Shaping a nanobody against a Microbacteriaceae N-acetyltransferase

The surface covered by this nanobody had two neighboring parts: a loop running into the glycine- and alanine-rich start of a helix, and the side of a second helix bearing phenylalanine and histidine rings. It belonged to an N-acetyltransferase from Microbacteriaceae. All structures and binding effects described here were computed, and none was measured.

The target sequence: MSTMIRNEPGQNRYTIALDDQVAGFADYRLEGSRIVFTRTEVDPRRRKAGLAGALVEYALDDVRTSSALTVVPQCTFVAHFIDAHPDYQELVDRG

The starting nanobody: EVQLVESGGGLVQAGGSLRLSCVASGITSGILELAWYRQPPGNERDWVATIFDPDIYIADSVKGRFTVSRDNAKNTLYLQMNSLEPEDTATYYCWDEIFMIWGQGTLVTVSS

The predicted pose of the binder on its target:
């Protein structure tokens, strides 16, 4: 089983795929210098624990390394993920 | 630190019921993104049910027999298992999606 996570900027979302089938996404909206994470959804028939966590971890790492954007965690999962992993709090505090 | 401890497993006759508990210590935001998985003897770990607040998802194989609930005052996720069948025999695990950790598991044996 192979896992692939990528940013899909044409659809304003990060996606996670298992064996080339999309299993979930993290939607965002760009607002100037801000990236607003609005929804995280994973296939309810998921067969592997950790899909949502891995997806959000990748997305936040990508924002940190590939941009100067400030994260707005409108999605509750992303907000809770940042609360639980405080190294990502710097992305909320970017200024 | 966050820890998950399952309990409530045991030996039960087919057709019986059990309620499993997963106590999540170190969580202050409530039970928001937790799941139940099970590992039958000699098999892979299979998904059973998920709370991904505000939604609840149940695997088709147990829909109608198993329900999931939570008590945020006790930081506890519950799995109510009714009409148990021998194929429900497994070690049941709690999984936290936020912290990406497993509990130690609780064994359920359903005899015919």
């Amino acid at each position: 089983m192979s896992t692939m996570i990528r940013n899909e900027p044409g659809q304003n979302r990060y996606t996670i795929a298992l064996d080339d089938q999309v299993a979930g996404f993290a939607d965002y909206r760009l607002e100037g210098s801000r990236i607003v994470f609005t929804r995280t959804e994973v296939d309810p028939r998921r067969r592997k624990a950790g899909l949502a966590g891995a997806l959000v971890e990748y997305a936040l790492d990508d924002v940190r390394t590939s941009s100067a954007l400030t994260v707005v965690p409108q999605c509750t999962f992303v907000a809770h993920f940042i609360d639980a992993h405080p190294d990502y709090q710097e992305l909320v505090d970017r200024g | 630190e966050v820890q998950l401890v399952e309990s409530g497993g045991g030996l039960v006759q087919a057709g019986g019921s059990l309620r499993l508990s997963c106590v999540a210590s170190g969580i202050t935001s409530g039970i928001l993104e937790l799941a139940w998985y099970r590992q039958p003897p000699g098999n892979e770990r299979d998904w059973v049910a998920t709370i991904f607040d505000p939604d609840i998802y149940i695997a088709d194989s147990v829909k109608g027999r198993f329900t999931v609930s939570r008590d945020n005052a006790k930081n506890t996720l519950y799995l109510q298992m009714n009409s148990l069948e021998p194929e429900d025999t497994a070690t049941y695990y709690c999984w936290d999606e936020i912290f990406m950790i497993w509990g130690q598991g609780t064994l359920v044996t359903v005899s015919s």

Residues are numbered sequentially along each chain, not by an antibody scheme. In the starting model, the binder's CDR3 spanned both parts, with Glu97 hydrogen bonded to the target backbone from Gly50 to Gly53 and Ile98 and Phe99 against the second helix. CDR1 met target Phe77 and His80, while CDR2 and several framework residues reached the loop. Each trial altered the parent, meaning the best design up to that point.

Trial 1 made the substitution G30P in CDR1, which was predicted to be harmless but no improvement, so it was not kept. Neither glycine nor the more rigid proline had a lasting contact with the target.

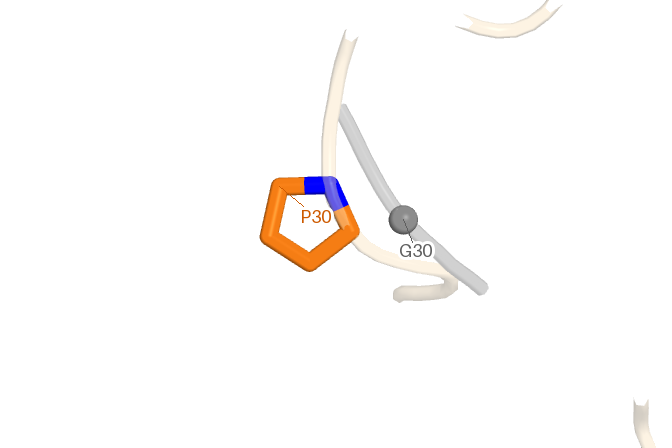
G30P, with no target residue near enough to draw; close-ups show the old side chain in gray, the new one in orange and target residues in blue. Each close-up shows one of several predicted models, with close polar atoms joined by dashes; the description keeps to bonds found in a majority of the models.

Trial 2 combined I98V and M100Q in CDR3 and ranked better, becoming the parent. The smaller Val98 stayed against target Phe77 and His80, gave up Phe81 and gained a backbone hydrogen bond to His85. Met100 had rested on target Gly53, whereas Gln100 only grazed Gly50, Gly53 and Ala54. The new bond may have helped, as may a polar residue at a lightly engaged position, but the two effects could not be separated.

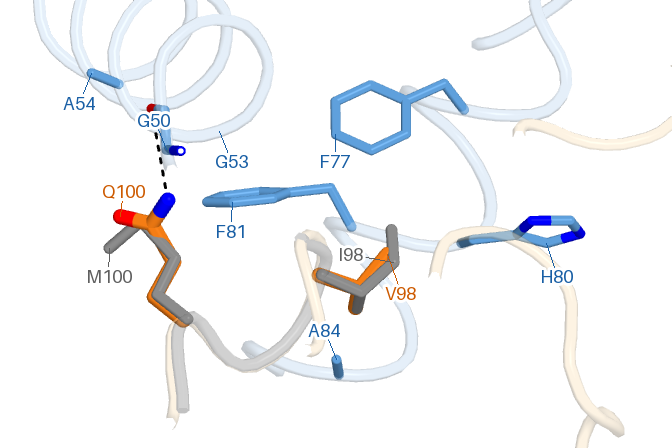
I98V and M100Q, with target residues including Gly53, Phe77, His80 and Phe81.

Trial 3 paired Y57I in CDR2 with the reversion V98I, and it ranked worse. Ile98 recovered target Phe81 and kept the bond to His85, but Ile57 lost the tyrosine's contacts with target Pro44 and Arg47. Aromatic rings sit well against proline, so losing the ring was a plausible cost.

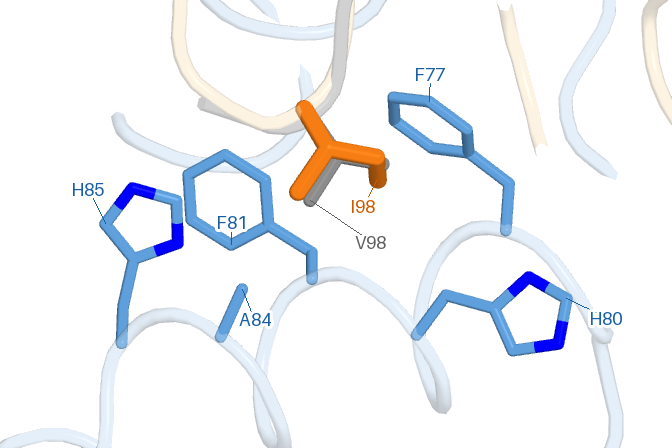
V98I beside target Phe77, His80, Phe81, Ala84 and His85.

In trial 4, L32V in CDR1 was predicted to destabilize the complex. Valine still touched target His80, but the neighboring binder residue, Glu33, lost its hydrogen bond to that histidine. The shorter, beta-branched side chain may have shifted the loop.

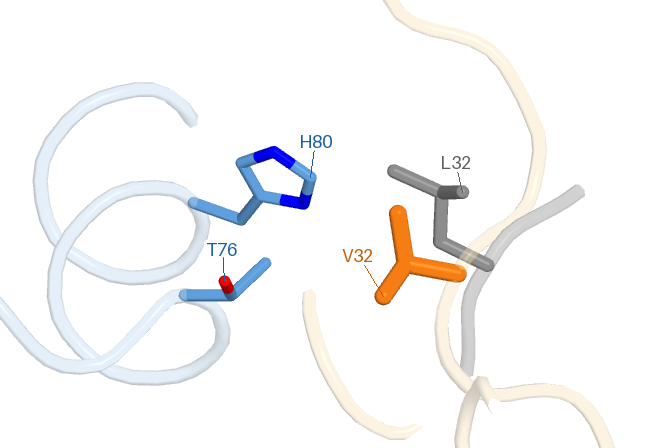
L32V with target Thr76 and His80.

Trial 5 introduced V98N and F99L, and the pair ranked far worse. The contacts did not explain this: residue 98 still met target Phe77, His80 and His85, and residue 99 still met Ala84. A polar amide against aromatic rings or the loss of the binder's phenyl ring could have been responsible.

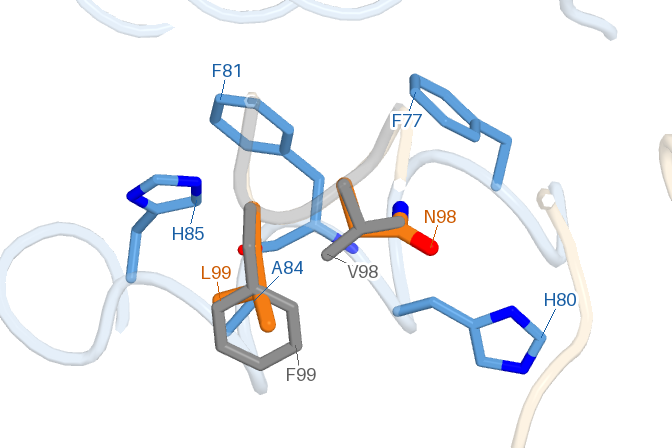
V98N and F99L near target Phe77, His80, Ala84 and His85.

Trial 6 tested E97M in CDR3, which was predicted to be very harmful. Glu97 had hydrogen bonded to the backbone of target Gly50, Leu51, Ala52 and Gly53 while lying against Phe77. With methionine, the binder could not be placed reliably. The first turn of a helix exposes backbone NH groups and carries a partial positive charge, which suits a carboxylate, and methionine probably could not take over that role.

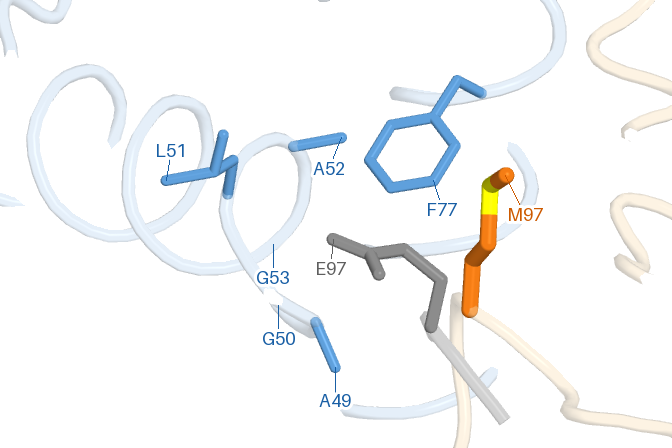
E97M with target Ala49 through Gly53 and Phe77.

Trial 7 brought together T50W in CDR2 and W95L in CDR3, and ranked far worse. In the parent, binder Thr50 touched target Arg47, and Trp95 covered target Ala49 and Gly50. The variant had no dependable binding geometry, so crowding at one site and lost coverage at the other were both possible causes.

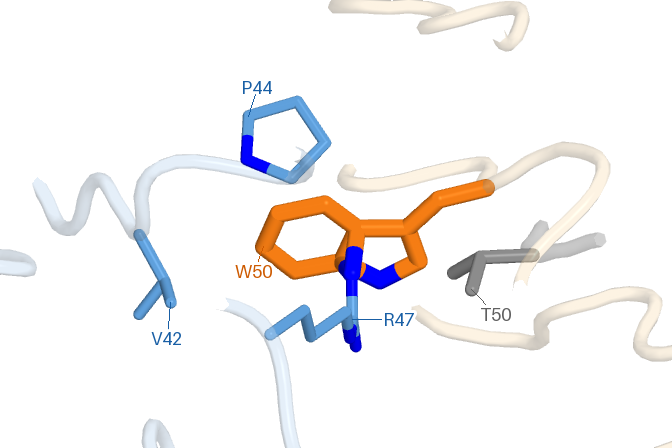
T50W near target Val42, Pro44 and Arg47.

In trial 8, E97T was predicted to destabilize the complex greatly, and the model settled on no convincing arrangement. Threonine can form hydrogen bonds, but it is neutral and was probably too short to reach the target backbone that glutamate had held.

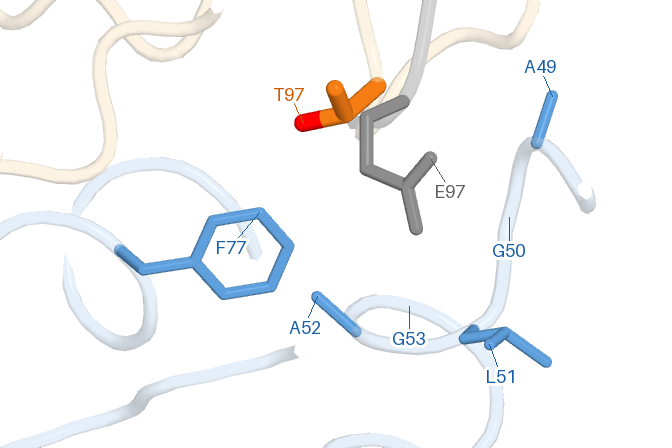
E97T beside target Ala49 through Gly53 and Phe77.

Trial 9 made the substitutions E33V and W95H, which together ranked far worse. Val33 stayed on target Phe77 but could not hydrogen bond to His80. His95 kept target Ala49 and lost Gly50, and binder Phe52 came away from target Ala52. The smaller side chains seemed to loosen both halves of the interface.

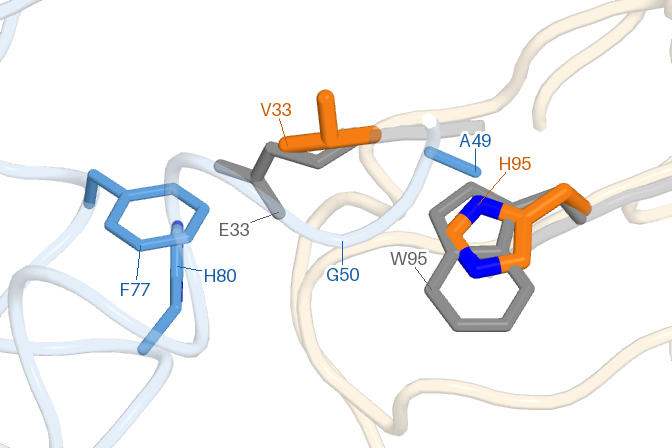
W95H and E33V with target Ala49, Gly50, Phe77 and His80.

Trial 10 tried E97S, with a result predicted to be strongly harmful. No trustworthy pose emerged to replace the glutamate's backbone bonds. With methionine offering length and threonine and serine offering polarity, the likely lesson was that this site needed reach and negative charge together.

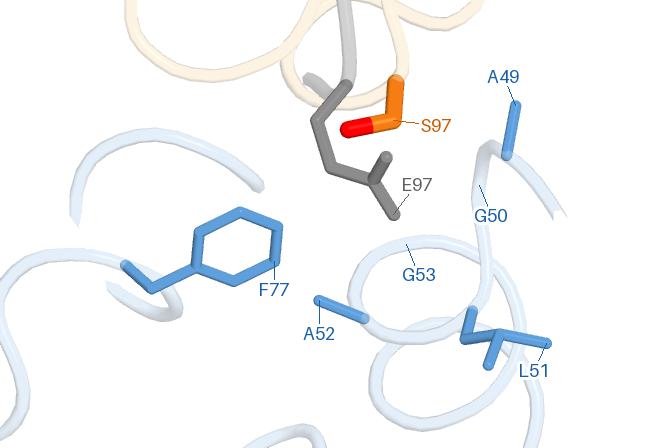
E97S near target Ala49 through Gly53 and Phe77.

Trial 11 combined F52V in CDR2 with Q100N and ranked far worse. Binder Phe52 had bridged target Ala52 and Phe77, one on each helix, while Gln100 had only brushed the surface. Removing that bridge seemed the likelier cause, although the variant's placement was too uncertain to inspect and neither substitution was tried alone.

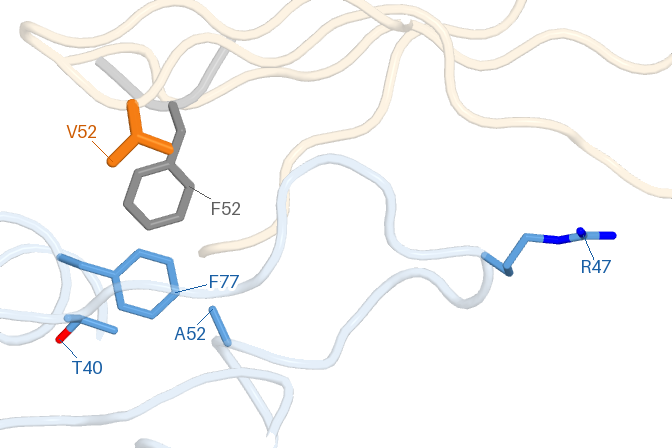
F52V with target Thr40, Arg47, Ala52 and Phe77.

In trial 12, L32I and Y57R were predicted to destabilize the complex substantially. Ile32 remained on target His80, but binder Glu33 lost its hydrogen bond there, as it had beside the similarly beta-branched Val32. Arg57 kept target Pro44 and lost Arg47, perhaps through repulsion between like charges.

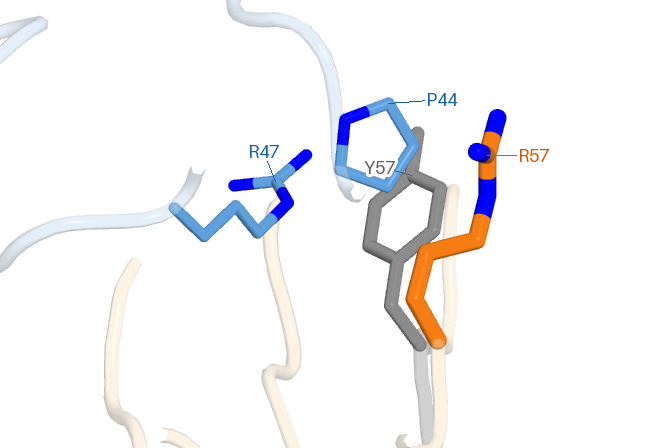
Y57R beside target Pro44 and Arg47.

Trial 13 paired T50E with V98Y and ranked worse. Glu50 turned a simple contact with target Arg47 into a salt bridge, and Tyr98 kept the valine's partners. In CDR1, however, Ile31 replaced Leu32 against target His80, and Glu33 lost both Phe77 and its bond to His80. The bulky tyrosine may have displaced that loop, costing more than the salt bridge could return.

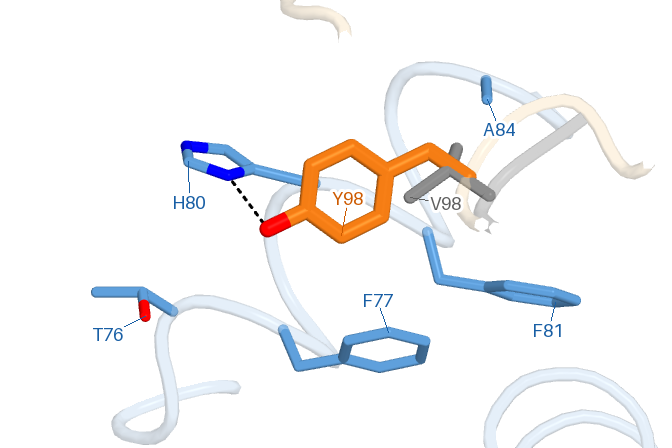
V98Y among target Thr76, Phe77, His80, Phe81 and Ala84.

Trial 14 introduced Y57F and Q100L, a combination predicted to be harmful. Phe57 preserved the contacts with target Pro44 and Arg47, and Leu100 was as loosely engaged as glutamine, now skimming Gly53, Phe81 and His85. The contacts offered little explanation, though both substitutions removed polar groups without adding firm packing.

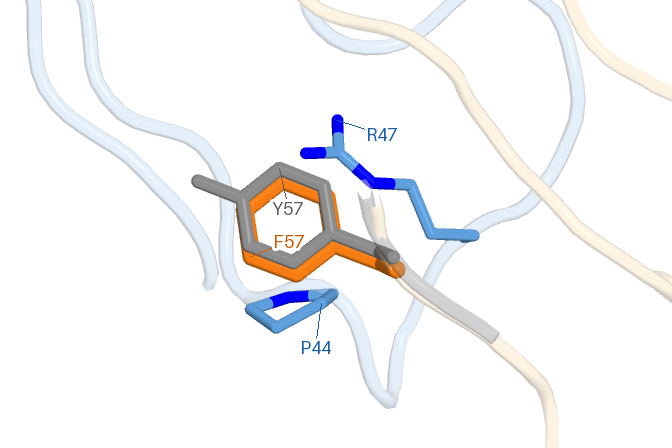
Y57F with target Pro44 and Arg47.

In trial 15, L34M in CDR1 was predicted to stabilize the complex, and it joined the parent. Neither residue made steady contact with the target. This position usually points into a nanobody's core, so methionine may have acted indirectly by adjusting the support beneath the loop.

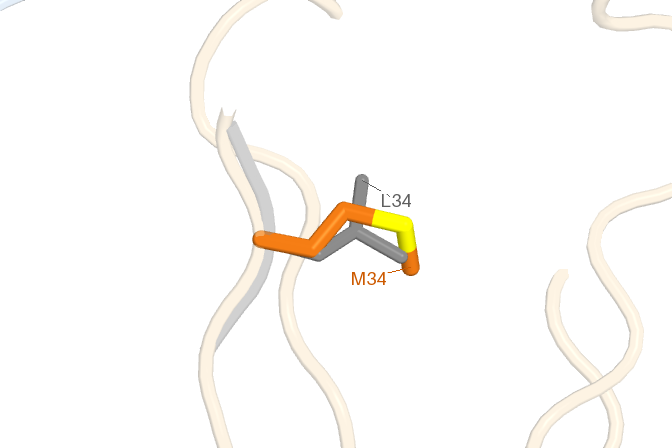
L34M, with no target residue close enough to be shown.

Trial 16 tested V98Q and F99S, which ranked far worse than the new parent. Gln98 gained a hydrogen bond to target His80 but left Phe77. Ser99 only brushed target Ala84 and His85, where phenylalanine had lain against Ala84. As in trial 5, making residue 98 polar while shrinking residue 99 appeared to suit this largely nonpolar patch poorly.

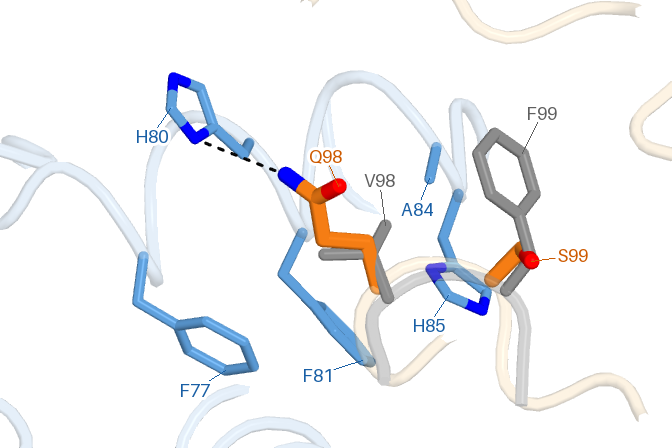
V98Q and F99S near target Phe77, His80, Ala84 and His85.

Trial 17 combined L32Y and V98A, which were predicted to be helpful and were both kept. Tyr32 lay against target His80, as leucine had. Ala98 gave up target Phe77 but retained His80 and the backbone bond to His85. A ring may pair better with histidine, and alanine may have made room for it, but neither substitution could be credited alone.

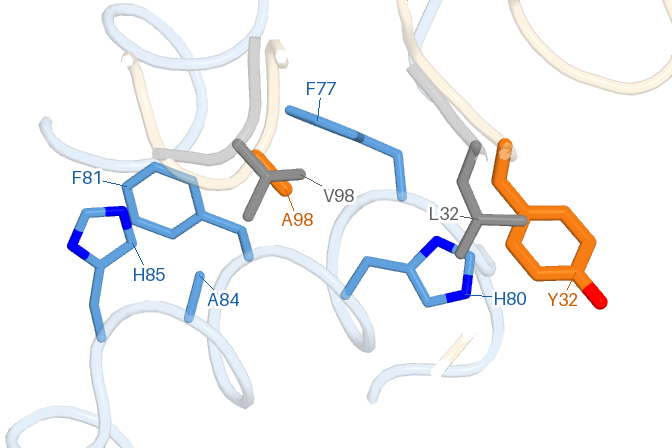
V98A and L32Y with target Phe77, His80, Phe81, Ala84 and His85.

That design was the best overall. It differed from the start by L32Y, L34M, I98A and M100Q, ranked far better than the starting nanobody, and had a confidently predicted interface. Its model also showed a salt bridge from the unchanged framework residue Asp46 to target Arg47.

The final nanobody: EVQLVESGGGLVQAGGSLRLSCVASGITSGIYEMAWYRQPPGNERDWVATIFDPDIYIADSVKGRFTVSRDNAKNTLYLQMNSLEPEDTATYYCWDEAFQIWGQGTLVTVSS

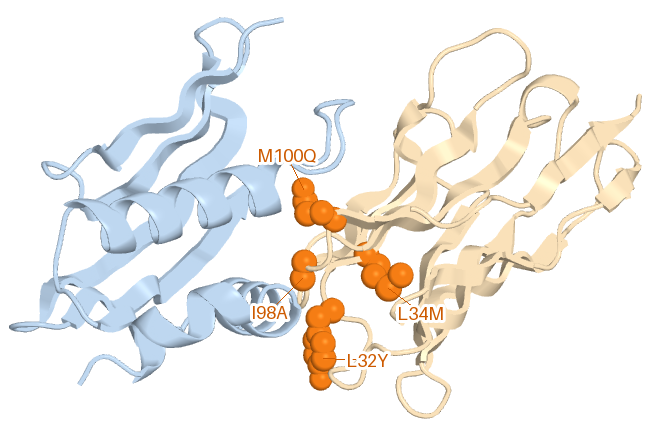
The whole final complex, with the target in pale blue, the binder in pale orange and the side chains that differ from the start as orange spheres.

For this target, the predictions most clearly favored a glutamate at binder position 97, bonded to the backbone of target Gly50 through Gly53. Around it they favored large aromatic side chains: Trp95 over target Ala49 and Gly50, Phe52 across target Ala52 and Phe77, Tyr57 on target Pro44 and Phe99 on target Ala84, although each was changed only alongside another residue. At target His80, the preferred arrangement was a hydrogen bond from Glu33, with Tyr32 beside it and a small nonpolar residue at 98 whose backbone reached target His85. The best design also had methionine at 34, out of contact with the target, and glutamine at 100.

The predictions argued against replacing Glu97, putting beta-branched residues at 32, and combinations that shrank the aromatic side chains or made position 98 bulky or polar. An added salt bridge or hydrogen bond did not improve the predicted binding when the packing around it was given up, as in trials 13 and 16.